# Redesigning a nanobody surface against a DUF2218 domain-containing protein from Pseudomonas

The target is a DUF2218 domain-containing protein from Pseudomonas, and the sequence used here may be one domain of it. The binder is a nanobody, a single antibody domain that reaches its target mainly through three loops, CDR1, CDR2 and CDR3. The structures were modelled, and computation, not experiment, decided whether each change was expected to help, hurt or leave binding as it was. Whether any of these designs really binds is unknown.

Target sequence: MFNCHADIAMTAPSRCLRRLCRHWSHKFQVRFDETSAHIPFDPAVCELLVIEGGLRATLQSPDRDELVELQAVVVDHLQRMAGEPLQVEWRE

Starting nanobody sequence: QVQLVETGGGLVQPGGSLRLSCTASGFTFSEYTMTWYRQAPGKQRELVAVISSAGNYTNYTDSVRGRFTISRDNTKNMVYLQMNSLKPEDTAVYYCNVFLINSWGQGTQVTVSS

Backbone model:
């Protein structure tokens, strides 16, 4: 199992989380509240948590290539939902 | 109908360069992350490079980092892979892919040989 995380600074993290979760709910079985989200891509999972000044994103997958691809997909969608460019450094 | 078409493959000597292109149609290209994969004979398909919809986030598999560059032109609906310092182990069929649509091209053959 491969894992990574990033703490992503942004202006309105709770709004960004809510917008992303609503966007992906029609395709994935997303569960979320005001501060946290669980997004199953199956077999990969993305979790989001509102933290001070941003969001913490966590990804896990049994496939390293899937993880790397999803890092880009998640950054892409977070930037669109946040309405601003984001600086993201994924760490293992 | 989503369509991805790869071009630019060919035969090249070790140390050489090639530039692959992928032309996309049938979806709003500028809204999607694009990925290059490759498959060598007898091996599983592997990720090579990925680029975000705006082009401001890229990543690479370790074996090509520093040698390959992914880029895109959203005005032309194209994604590119510039491959420098090519090695025999880069020999494969190269595919472009859109993860969220689960759509693949037919691939272009790259052969690196003396």
């Amino acid at each position: 199992m491969f894992n990574c995380h990033a703490d992503i600074a942004m202006t309105a993290p709770s709004r960004c989380l809510r917008r992303l979760c609503r966007h992906w709910s029609h395709k994935f079985q997303v569960r979320f509240d005001e501060t946290s989200a669980h997004i199953p891509f199956d077999p990969a999972v993305c979790e989001l948590l509102v933290i001070e000044g941003g969001l913490r994103a966590t990804l896990q997958s049994p496939d390293r290539d899937e993880l790397v691809e999803l890092q880009a997909v998640v950054v892409d969608h977070l930037q669109r939902m946040a309405g601003e460019p984001l600086q993201v450094e994924w760490r293992e | 109908q989503v369509q991805l078409v790869e071009t630019g493959g060919g035969l090249v000597q070790p140390g050489g360069s090639l530039r692959l292109s992928c032309t996309a149609s049938g979806f709003t290209f500028s809204e999607y992350t694009m990925t290059w994969y490759r498959q060598a004979p007898g091996k599983q398909r592997e990720l090579v490079a990925v680029i975000s919809s705006a082009g401001n986030y890229t990543n690479y598999t370790d074996s090509v980092r520093g040698r390959f560059t992914i880029s895109r032109d959203n005005t032309k609906n194209m994604v590119y892979l510039q491959m420098n310092s090519l090695k025999p182990e880069d020999t494969a069929v190269y595919y472009c892919n859109v993860f969220l649509i689960n759509s693949w091209g037919q691939g272009t053959q790259v052969t690196v040989s003396s």

Residues are numbered sequentially along each chain, so the nanobody numbers may differ from standard antibody schemes.

The site poses a mixed chemical problem. Much of it is helical, and along the helices nonpolar target residues such as Val68, Leu70, Ala72, Val73 and Val75 alternate with charged or polar ones such as Asp65, Glu69, Asp76, Gln79 and Arg80. Around them lie aromatic target residues, Trp24, Phe28, Phe41 and Trp90, and a positive charge, Lys27. A binder has to cover the greasy patches without leaving the charged groups unanswered.

The starting nanobody divided the work. In CDR1, Thr33 and Thr35 faced the target's Asp76 and Glu69. In CDR2, Ser53 hydrogen-bonded to Asp76, while Tyr57 lay against Ala72, Val75 and Trp90. In CDR3, Phe99 and Leu100 covered nonpolar surface. Framework residues Tyr37 and Leu47 added contacts with Glu69 and its neighbors. Each trial below altered one or two nanobody residues in the running best.

Trial 1. The edits were Thr35Val in CDR1 and Ser53Gly in CDR2. Together they were predicted to impair binding, so the starting design remained the running best. Thr35 had hydrogen-bonded to the target's Glu69 and rested against it; Val35 kept only the packing. Ser53 had bonded to the target's Asp76 through both backbone and side chain, and Gly53 kept only the backbone bond. Thr33 also lost its hydrogen bonds to Asp76. A likely reason is that polar partners for two acidic target residues were removed, though the pair cannot be separated.

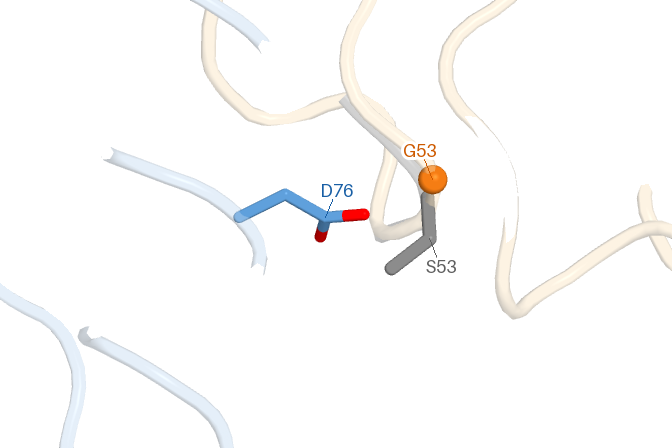
Close-up of Ser53Gly near the target's Asp76, with the old side chain in gray, the new one in orange and the target's residues in blue. Throughout, dashed lines are the polar contacts of just the one model drawn; only those that persist from model to model count as bonds in the text.

Trial 2. The edits were Thr33Tyr and Thr35Asn, both in CDR1. Predicted binding was much weaker, and the pair was dropped. In the running best, Thr33 packed against the target's Ala72 and Val73 and hydrogen-bonded to Asp76, while Thr35 bonded to Glu69. The model could not place either new side chain reliably, so there are no new contacts to compare. Tyrosine is far bulkier than threonine and may not have fitted, but this remains a guess, and the trial does not show which edit did the harm.

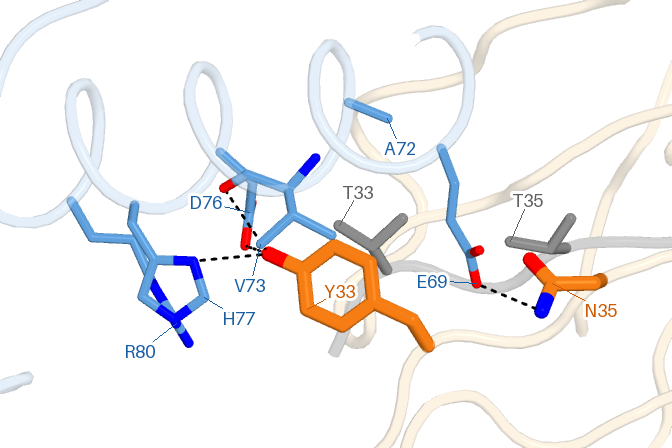
Close-up of Thr33Tyr and Thr35Asn with the target's Glu69, Ala72, Val73, Asp76, His77 and Arg80.

Trial 3. The edits were Tyr32Lys in CDR1 and Tyr57Ile in CDR2. Predicted affinity was lower, and the running best did not change. Tyr32 had made only slight contact with the target's Asp76; Lys32 sat close to the target's Lys27, another positive charge. Tyr57 had packed against Ala72, Val75 and Trp90, and Ile57 kept the first two but lost Trp90. Asn59 gained a hydrogen bond to the backbone of Val68, while Thr33 lost its backbone bond to Asp76. Repulsion between the two lysines may have contributed, but so may the loss of an aromatic ring at position 57.

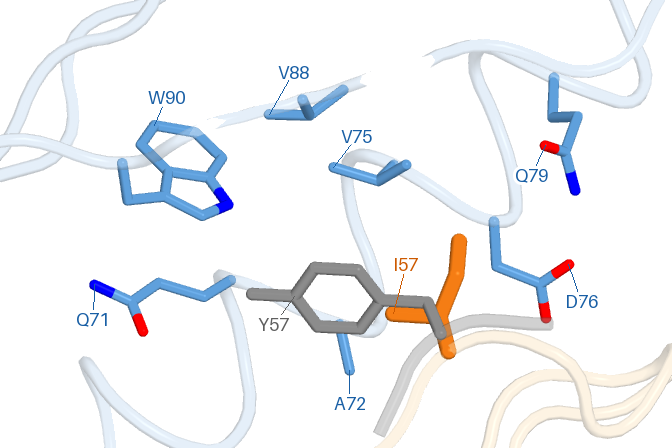
Close-up of Tyr57Ile with the target's Gln71, Ala72, Val75, Asp76, Gln79, Val88 and Trp90.

Trial 4. The single edit was Thr33Val in CDR1. It was predicted to improve binding, and Val33 was carried forward in a new running best. Thr33 had hydrogen-bonded to the target's Asp76 through backbone and side chain while packing against Ala72 and Val73. Val33 gave up both bonds but packed against all three residues. Valine is close to threonine in size and less polar, so it probably suited the nonpolar surface of Ala72 and Val73 better, enough to outweigh the lost bonds.

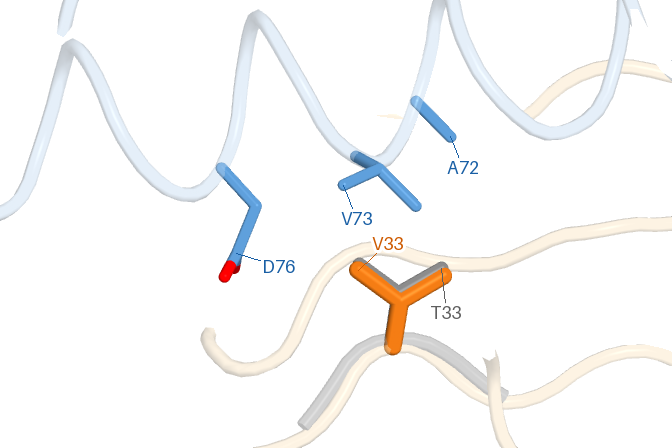
Close-up of Thr33Val beside the target's Ala72, Val73 and Asp76.

Trial 5. The edit was Ala54Leu in CDR2. The predicted effect was close to nil, and Ala54 was kept. Alanine had only grazed the target's Asp76, and the larger leucine only grazed Asp76 and Gln79. Both of those target residues are polar, so a bigger nonpolar side chain probably had little to gain there.

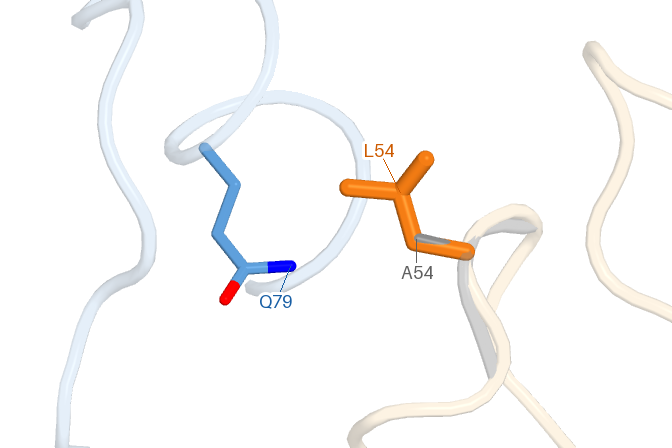
Close-up of Ala54Leu near the target's Gln79.

Trial 6. The edits were Glu31Met in CDR1 and Tyr57Ile in CDR2. The pair was expected to reduce affinity and was not kept. Met31 held the backbone hydrogen bond to the target's Arg80 that Glu31 had made, and added packing against it. At position 57 the change was greater: Tyr57 had packed against Ala72, Val75 and Trp90 and hydrogen-bonded to Trp90, whereas Ile57 only brushed Gln79. Asn56 and Asn59 lost contacts nearby. The loss of the tyrosine contacts is the more plausible cause, although the edits were not tested apart here.

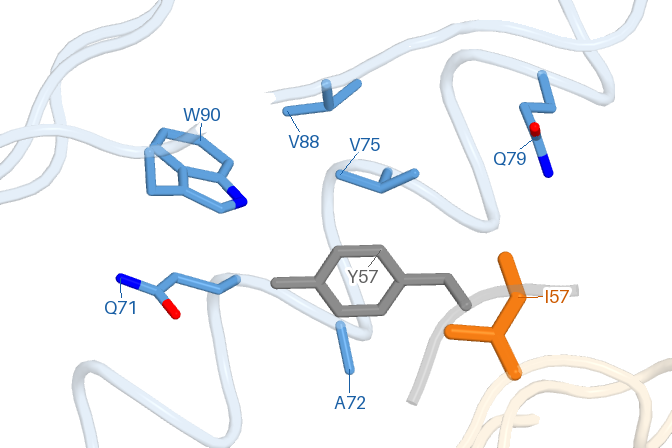
Close-up of Tyr57Ile with the target's Gln71, Ala72, Val75, Gln79, Val88 and Trp90.

Trial 7. The edits were Ser53Asn and Asn59Ser, both in CDR2. Predicted binding was far weaker, so neither went forward. Ser53 had met the target's Asp76 with a backbone and a side-chain hydrogen bond; Asn53 kept the side-chain bond and packed against Asp76, but the backbone bond was gone. Asn59 had packed against Val68, which the shorter Ser59 scarcely reached. Val33 also lost its packing against Asp76. These losses agree with the direction of the result, but they look modest for so large a drop.

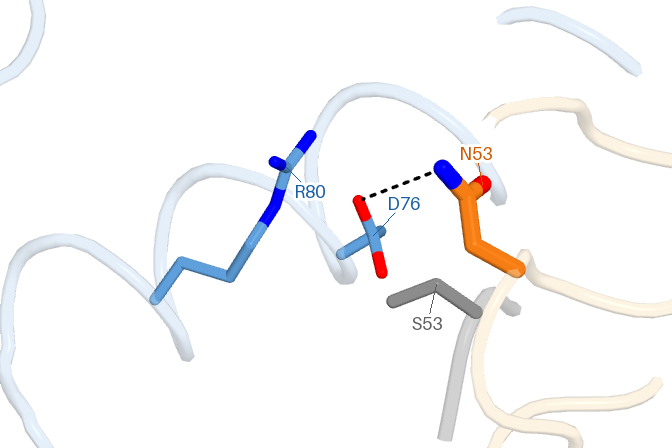
Close-up of Ser53Asn near the target's Asp76 and Arg80.

Trial 8. The edits were Ser52Val in CDR2 and Phe99Trp in CDR3. Together they were predicted to enhance affinity, and both joined the running best. Ser52 had packed against the target's Asp76 alone, while Val52 reached Ala72 as well. Phe99 had covered Glu69, Leu70 and Val73; Trp99 covered those and also Trp24, Phe28, Phe41 and His77. The larger aromatic surface of tryptophan probably suited this ring-rich pocket, but the trial does not show how much of the gain belongs to each edit.

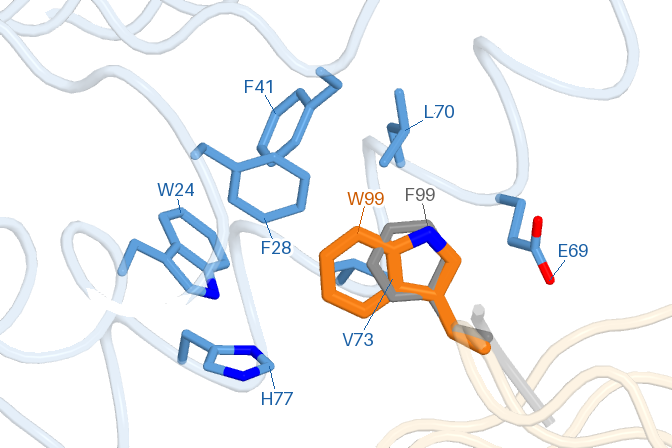
Close-up of Phe99Trp among the target's Trp24, Phe28, Phe41, Glu69, Leu70, Val73 and His77.

Trial 9. The edits were Glu31Asp in CDR1 and Asn56Asp in CDR2. Predicted affinity was about the same, and the running best stood. Glu31 had lightly touched the target's Asp76 and Arg80, and Asp31 made a backbone hydrogen bond to Arg80. Asn56 had hydrogen-bonded to Gln79, and Asp56 did likewise. With the old contacts largely preserved, a result near neutral is unsurprising.

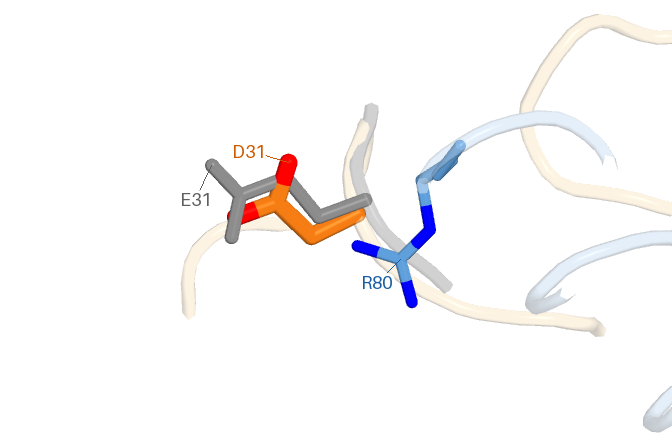
Close-up of Glu31Asp near the target's Arg80.

Trial 10. The edits were Ser53Val and Tyr57Lys, both in CDR2. The predicted effect was strongly negative, and the pair was rejected. Val53 kept the backbone hydrogen bond to the target's Asp76 and packed against it, but had no side-chain bond to offer. Tyr57 had packed against Ala72, Val75 and Trp90 and bonded to Trp90; Lys57 kept only Val75 and formed a side-chain bond to the backbone of Leu86. Exchanging an aromatic ring for a charged chain probably cost more than the new bond returned, though Ser53Val may have added to the harm.

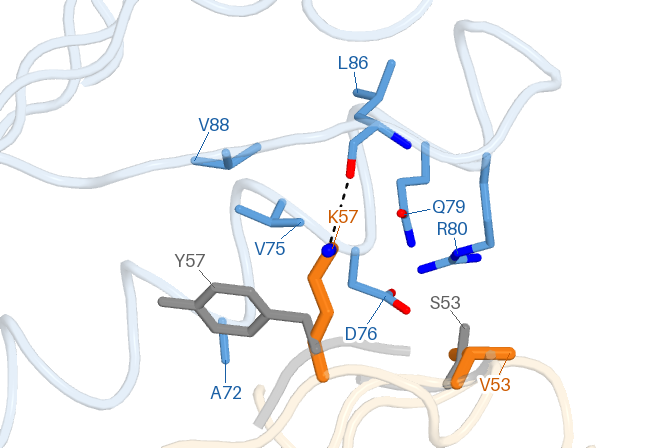
Close-up of Tyr57Lys and Ser53Val with the target's Ala72, Val75, Asp76, Gln79, Arg80, Leu86 and Val88.

Trial 11. The edit was Leu100Phe in CDR3. It was predicted to leave binding about level, so Leu100 stayed. Both side chains packed against the target's Lys27 and Phe28. The added ring reached no further target residue, which fits the lack of change.

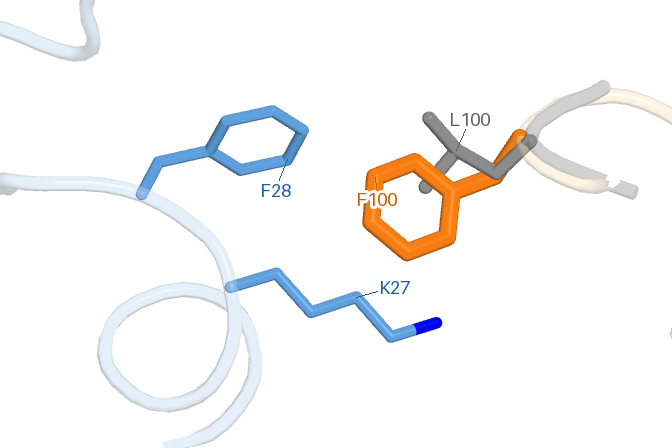
Close-up of Leu100Phe beside the target's Lys27 and Phe28.

Trial 12. The edits were Ser53Leu and Tyr57Trp, both in CDR2. Predicted binding was weaker, and the running best was retained. Leu53 held the backbone hydrogen bond to the target's Asp76 but lost the side-chain one. Trp57 kept the packing against Ala72, Val75 and Trp90, added Gln71, and exchanged its bond to Trp90 for one to the backbone of Val88. Thr35 lost its bond to Glu69. Since Trp57 was well engaged, the missing polar group at position 53 is a possible cause, but the pairing leaves this open.

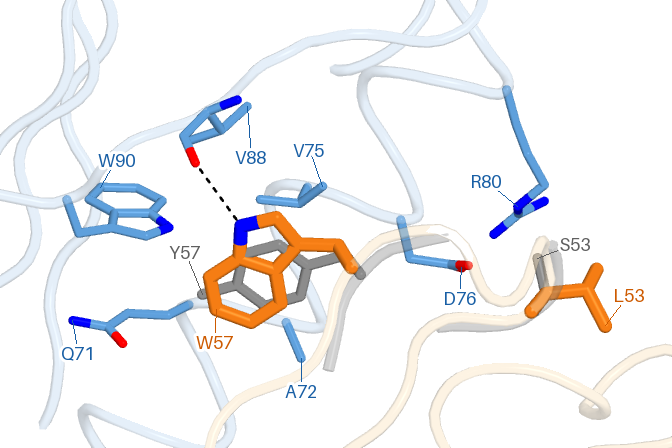
Close-up of Tyr57Trp and Ser53Leu with the target's Gln71, Ala72, Val75, Asp76, Arg80, Val88 and Trp90.

Trial 13. The edits were Val50Tyr in CDR2 and Leu100Glu in CDR3. Predicted affinity fell sharply, and neither was adopted. Val50 had packed against the target's Ala72, and Tyr50 added Val68. Glu100 replaced packing against Lys27 and Phe28 with hydrogen bonds to His23, Trp24 and His77, plus a backbone bond to Lys27. Those gains look favorable and do not explain the result. Elsewhere, Tyr57 lost its contacts with Ala72 and Trp90, which may be part of the cost.

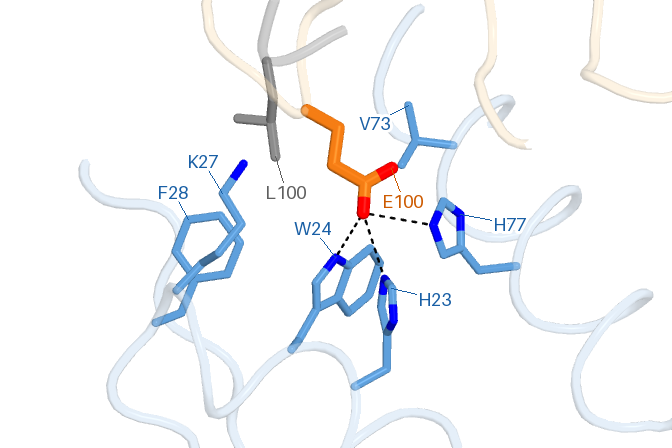
Close-up of Leu100Glu with the target's His23, Trp24, Lys27, Phe28, Val73 and His77.

Trial 14. The single edit was Tyr57Leu in CDR2. It was expected to reduce affinity greatly, and Tyr57 was kept. Tyrosine had packed against the target's Ala72, Val75 and Trp90 and hydrogen-bonded to Trp90. Leu57 only skimmed Val75, Gln79 and Leu86. Asn59 lost its bond to Gln71, and Trp99 lost its packing against Trp24 and Val73. Leucine is nonpolar but has neither a ring nor a polar group, which probably explains its poor replacement of tyrosine.

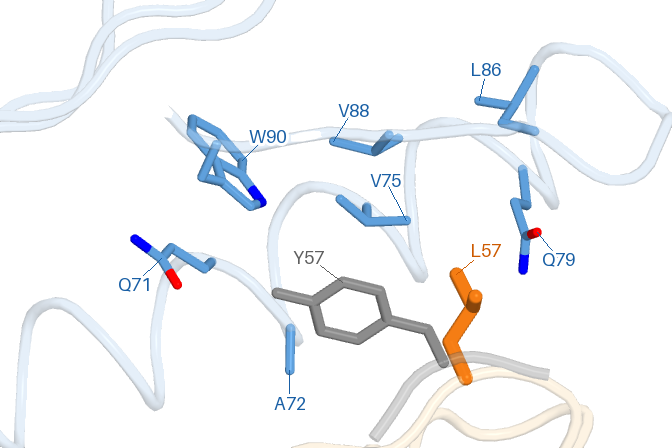
Close-up of Tyr57Leu with the target's Gln71, Ala72, Val75, Gln79, Leu86, Val88 and Trp90.

Trial 15. The edit was Tyr57Lys, this time alone. Predicted binding was again much weaker, and the running best was unchanged. Lys57 packed against the target's Val75 and Gln79 and hydrogen-bonded to the backbone of Leu86, but lost Ala72 and Trp90. Asn56 and Asn59 also lost contacts. This isolates the edit from trial 10: lysine at position 57 was enough for a large predicted loss, probably because a charged chain cannot replace an aromatic ring beside Trp90.

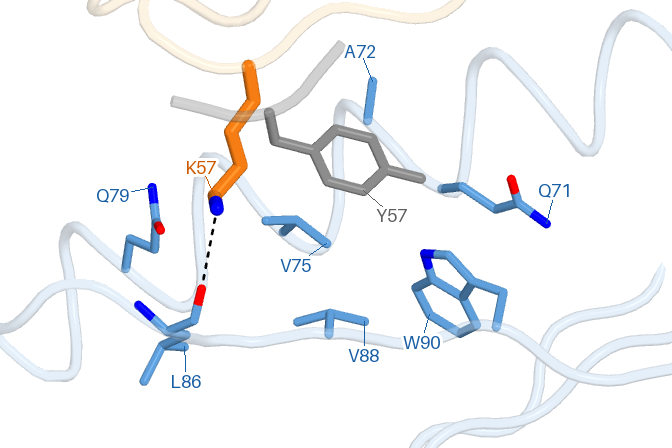
Close-up of Tyr57Lys with the target's Gln71, Ala72, Val75, Gln79, Leu86, Val88 and Trp90.

Trial 16. The edit was Leu100Gly in CDR3. Predicted affinity hardly moved, and Leu100 remained. Leucine had packed against the target's Lys27 and Phe28; Gly100, with no side chain, just touched Lys27. Thr35 lost its bond to Glu69 and Trp99 its packing against Trp24, while Glu31 and Asn59 gained hydrogen bonds. The contacts alone do not show why the balance came out level, but the leucine side chain seems to contribute little.

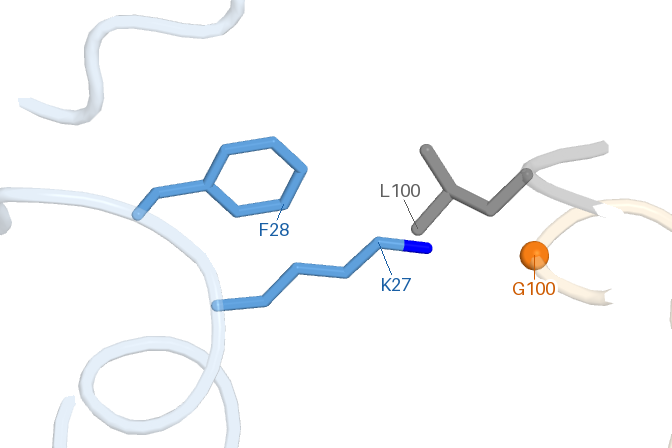
Close-up of Leu100Gly near the target's Lys27 and Phe28.

Trial 17. The edits were Val50Ile and Ser53Asn, both in CDR2. Predicted binding was much weaker, and the pair was set aside. Ile50 kept the contact with the target's Ala72 and added Glu69. Asn53 kept the backbone hydrogen bond to Asp76 and packed against it, but lost the side-chain bond. Thr35 also lost its bond to Glu69. Fewer polar links to the two acidic residues may have mattered, yet the contacts do not fully account for the size of the drop.

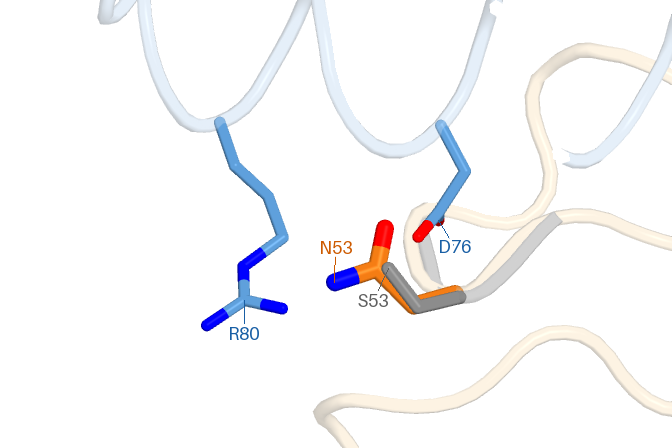
Close-up of Ser53Asn near the target's Asp76 and Arg80.

Trial 18. The edit was Val52Gln in CDR2. It was predicted to impair binding severely, and Val52 was kept. Gln52 still packed against the target's Ala72 and Asp76 and even gained a side-chain hydrogen bond to the backbone of Ala72. Around it, however, Asn56 lost its bond to Gln79, and Tyr57 lost its packing against Val75 and its bond to Trp90. The longer, polar glutamine probably disturbed its neighbors more than its own new bond repaid.

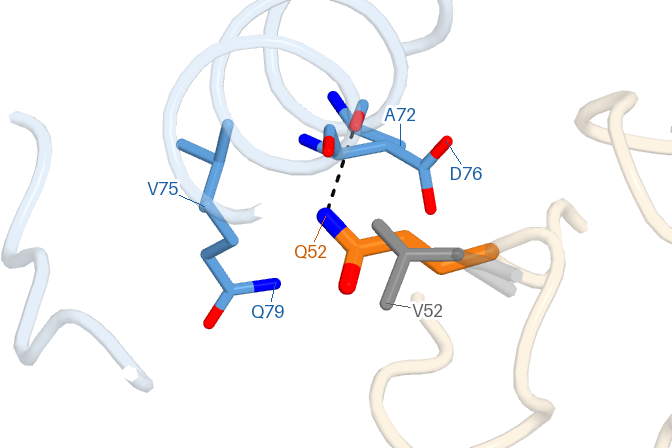
Close-up of Val52Gln with the target's Ala72, Val75, Asp76 and Gln79.

The overall best was therefore the running best set in trial 8, which carries Thr33Val, Ser52Val and Phe99Trp. Its predicted binding is much stronger than that of the starting design, and its modelled interface is confident.

Final nanobody sequence: QVQLVETGGGLVQPGGSLRLSCTASGFTFSEYVMTWYRQAPGKQRELVAVIVSAGNYTNYTDSVRGRFTISRDNTKNMVYLQMNSLKPEDTAVYYCNVWLINSWGQGTQVTVSS

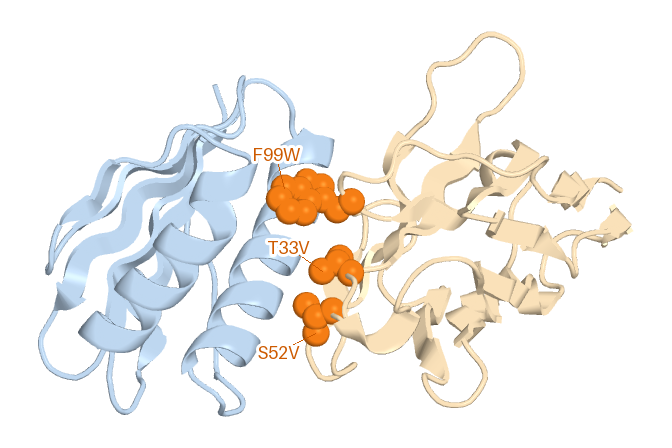
The whole final complex, with the target in pale blue, the nanobody in pale orange and the side chains that differ from the start shown as orange spheres.

What this target wants from a binder, so far as the predictions can say, is nonpolar and aromatic cover over the helices, with polar groups kept at a few acidic points. At nanobody position 33, they favor a small nonpolar side chain: valine helped on its own beside the target's Ala72 and Val73. Position 52 also appears to suit valine, since glutamine there was costly, although valine's own gain was never separated from that of Phe99Trp. Tryptophan at position 99 fills the pocket lined by Trp24, Phe28 and Phe41, with the same reservation.

Position 57 calls for an aromatic residue. Leucine and lysine each failed alone, and isoleucine failed in two pairs. Tryptophan made good contacts, but was tried only with Ser53Leu. Position 53 seems best left as serine, which answers Asp76 with both backbone and side chain. Glycine, asparagine, valine and leucine all accompanied weaker predictions and none kept both bonds, but each was tested with a second edit. Thr35, facing Glu69, deserves similar caution for the same reason.

Other positions were more forgiving. Position 100 accepted phenylalanine or glycine with little change, position 54 accepted leucine, and aspartates at 31 and 56 were tolerated together. The predictions advise against giving up the ring at 57 or placing a long polar chain at 52. They also warn against judging an edit by its new hydrogen bonds alone: several edits gained one and still lost predicted affinity.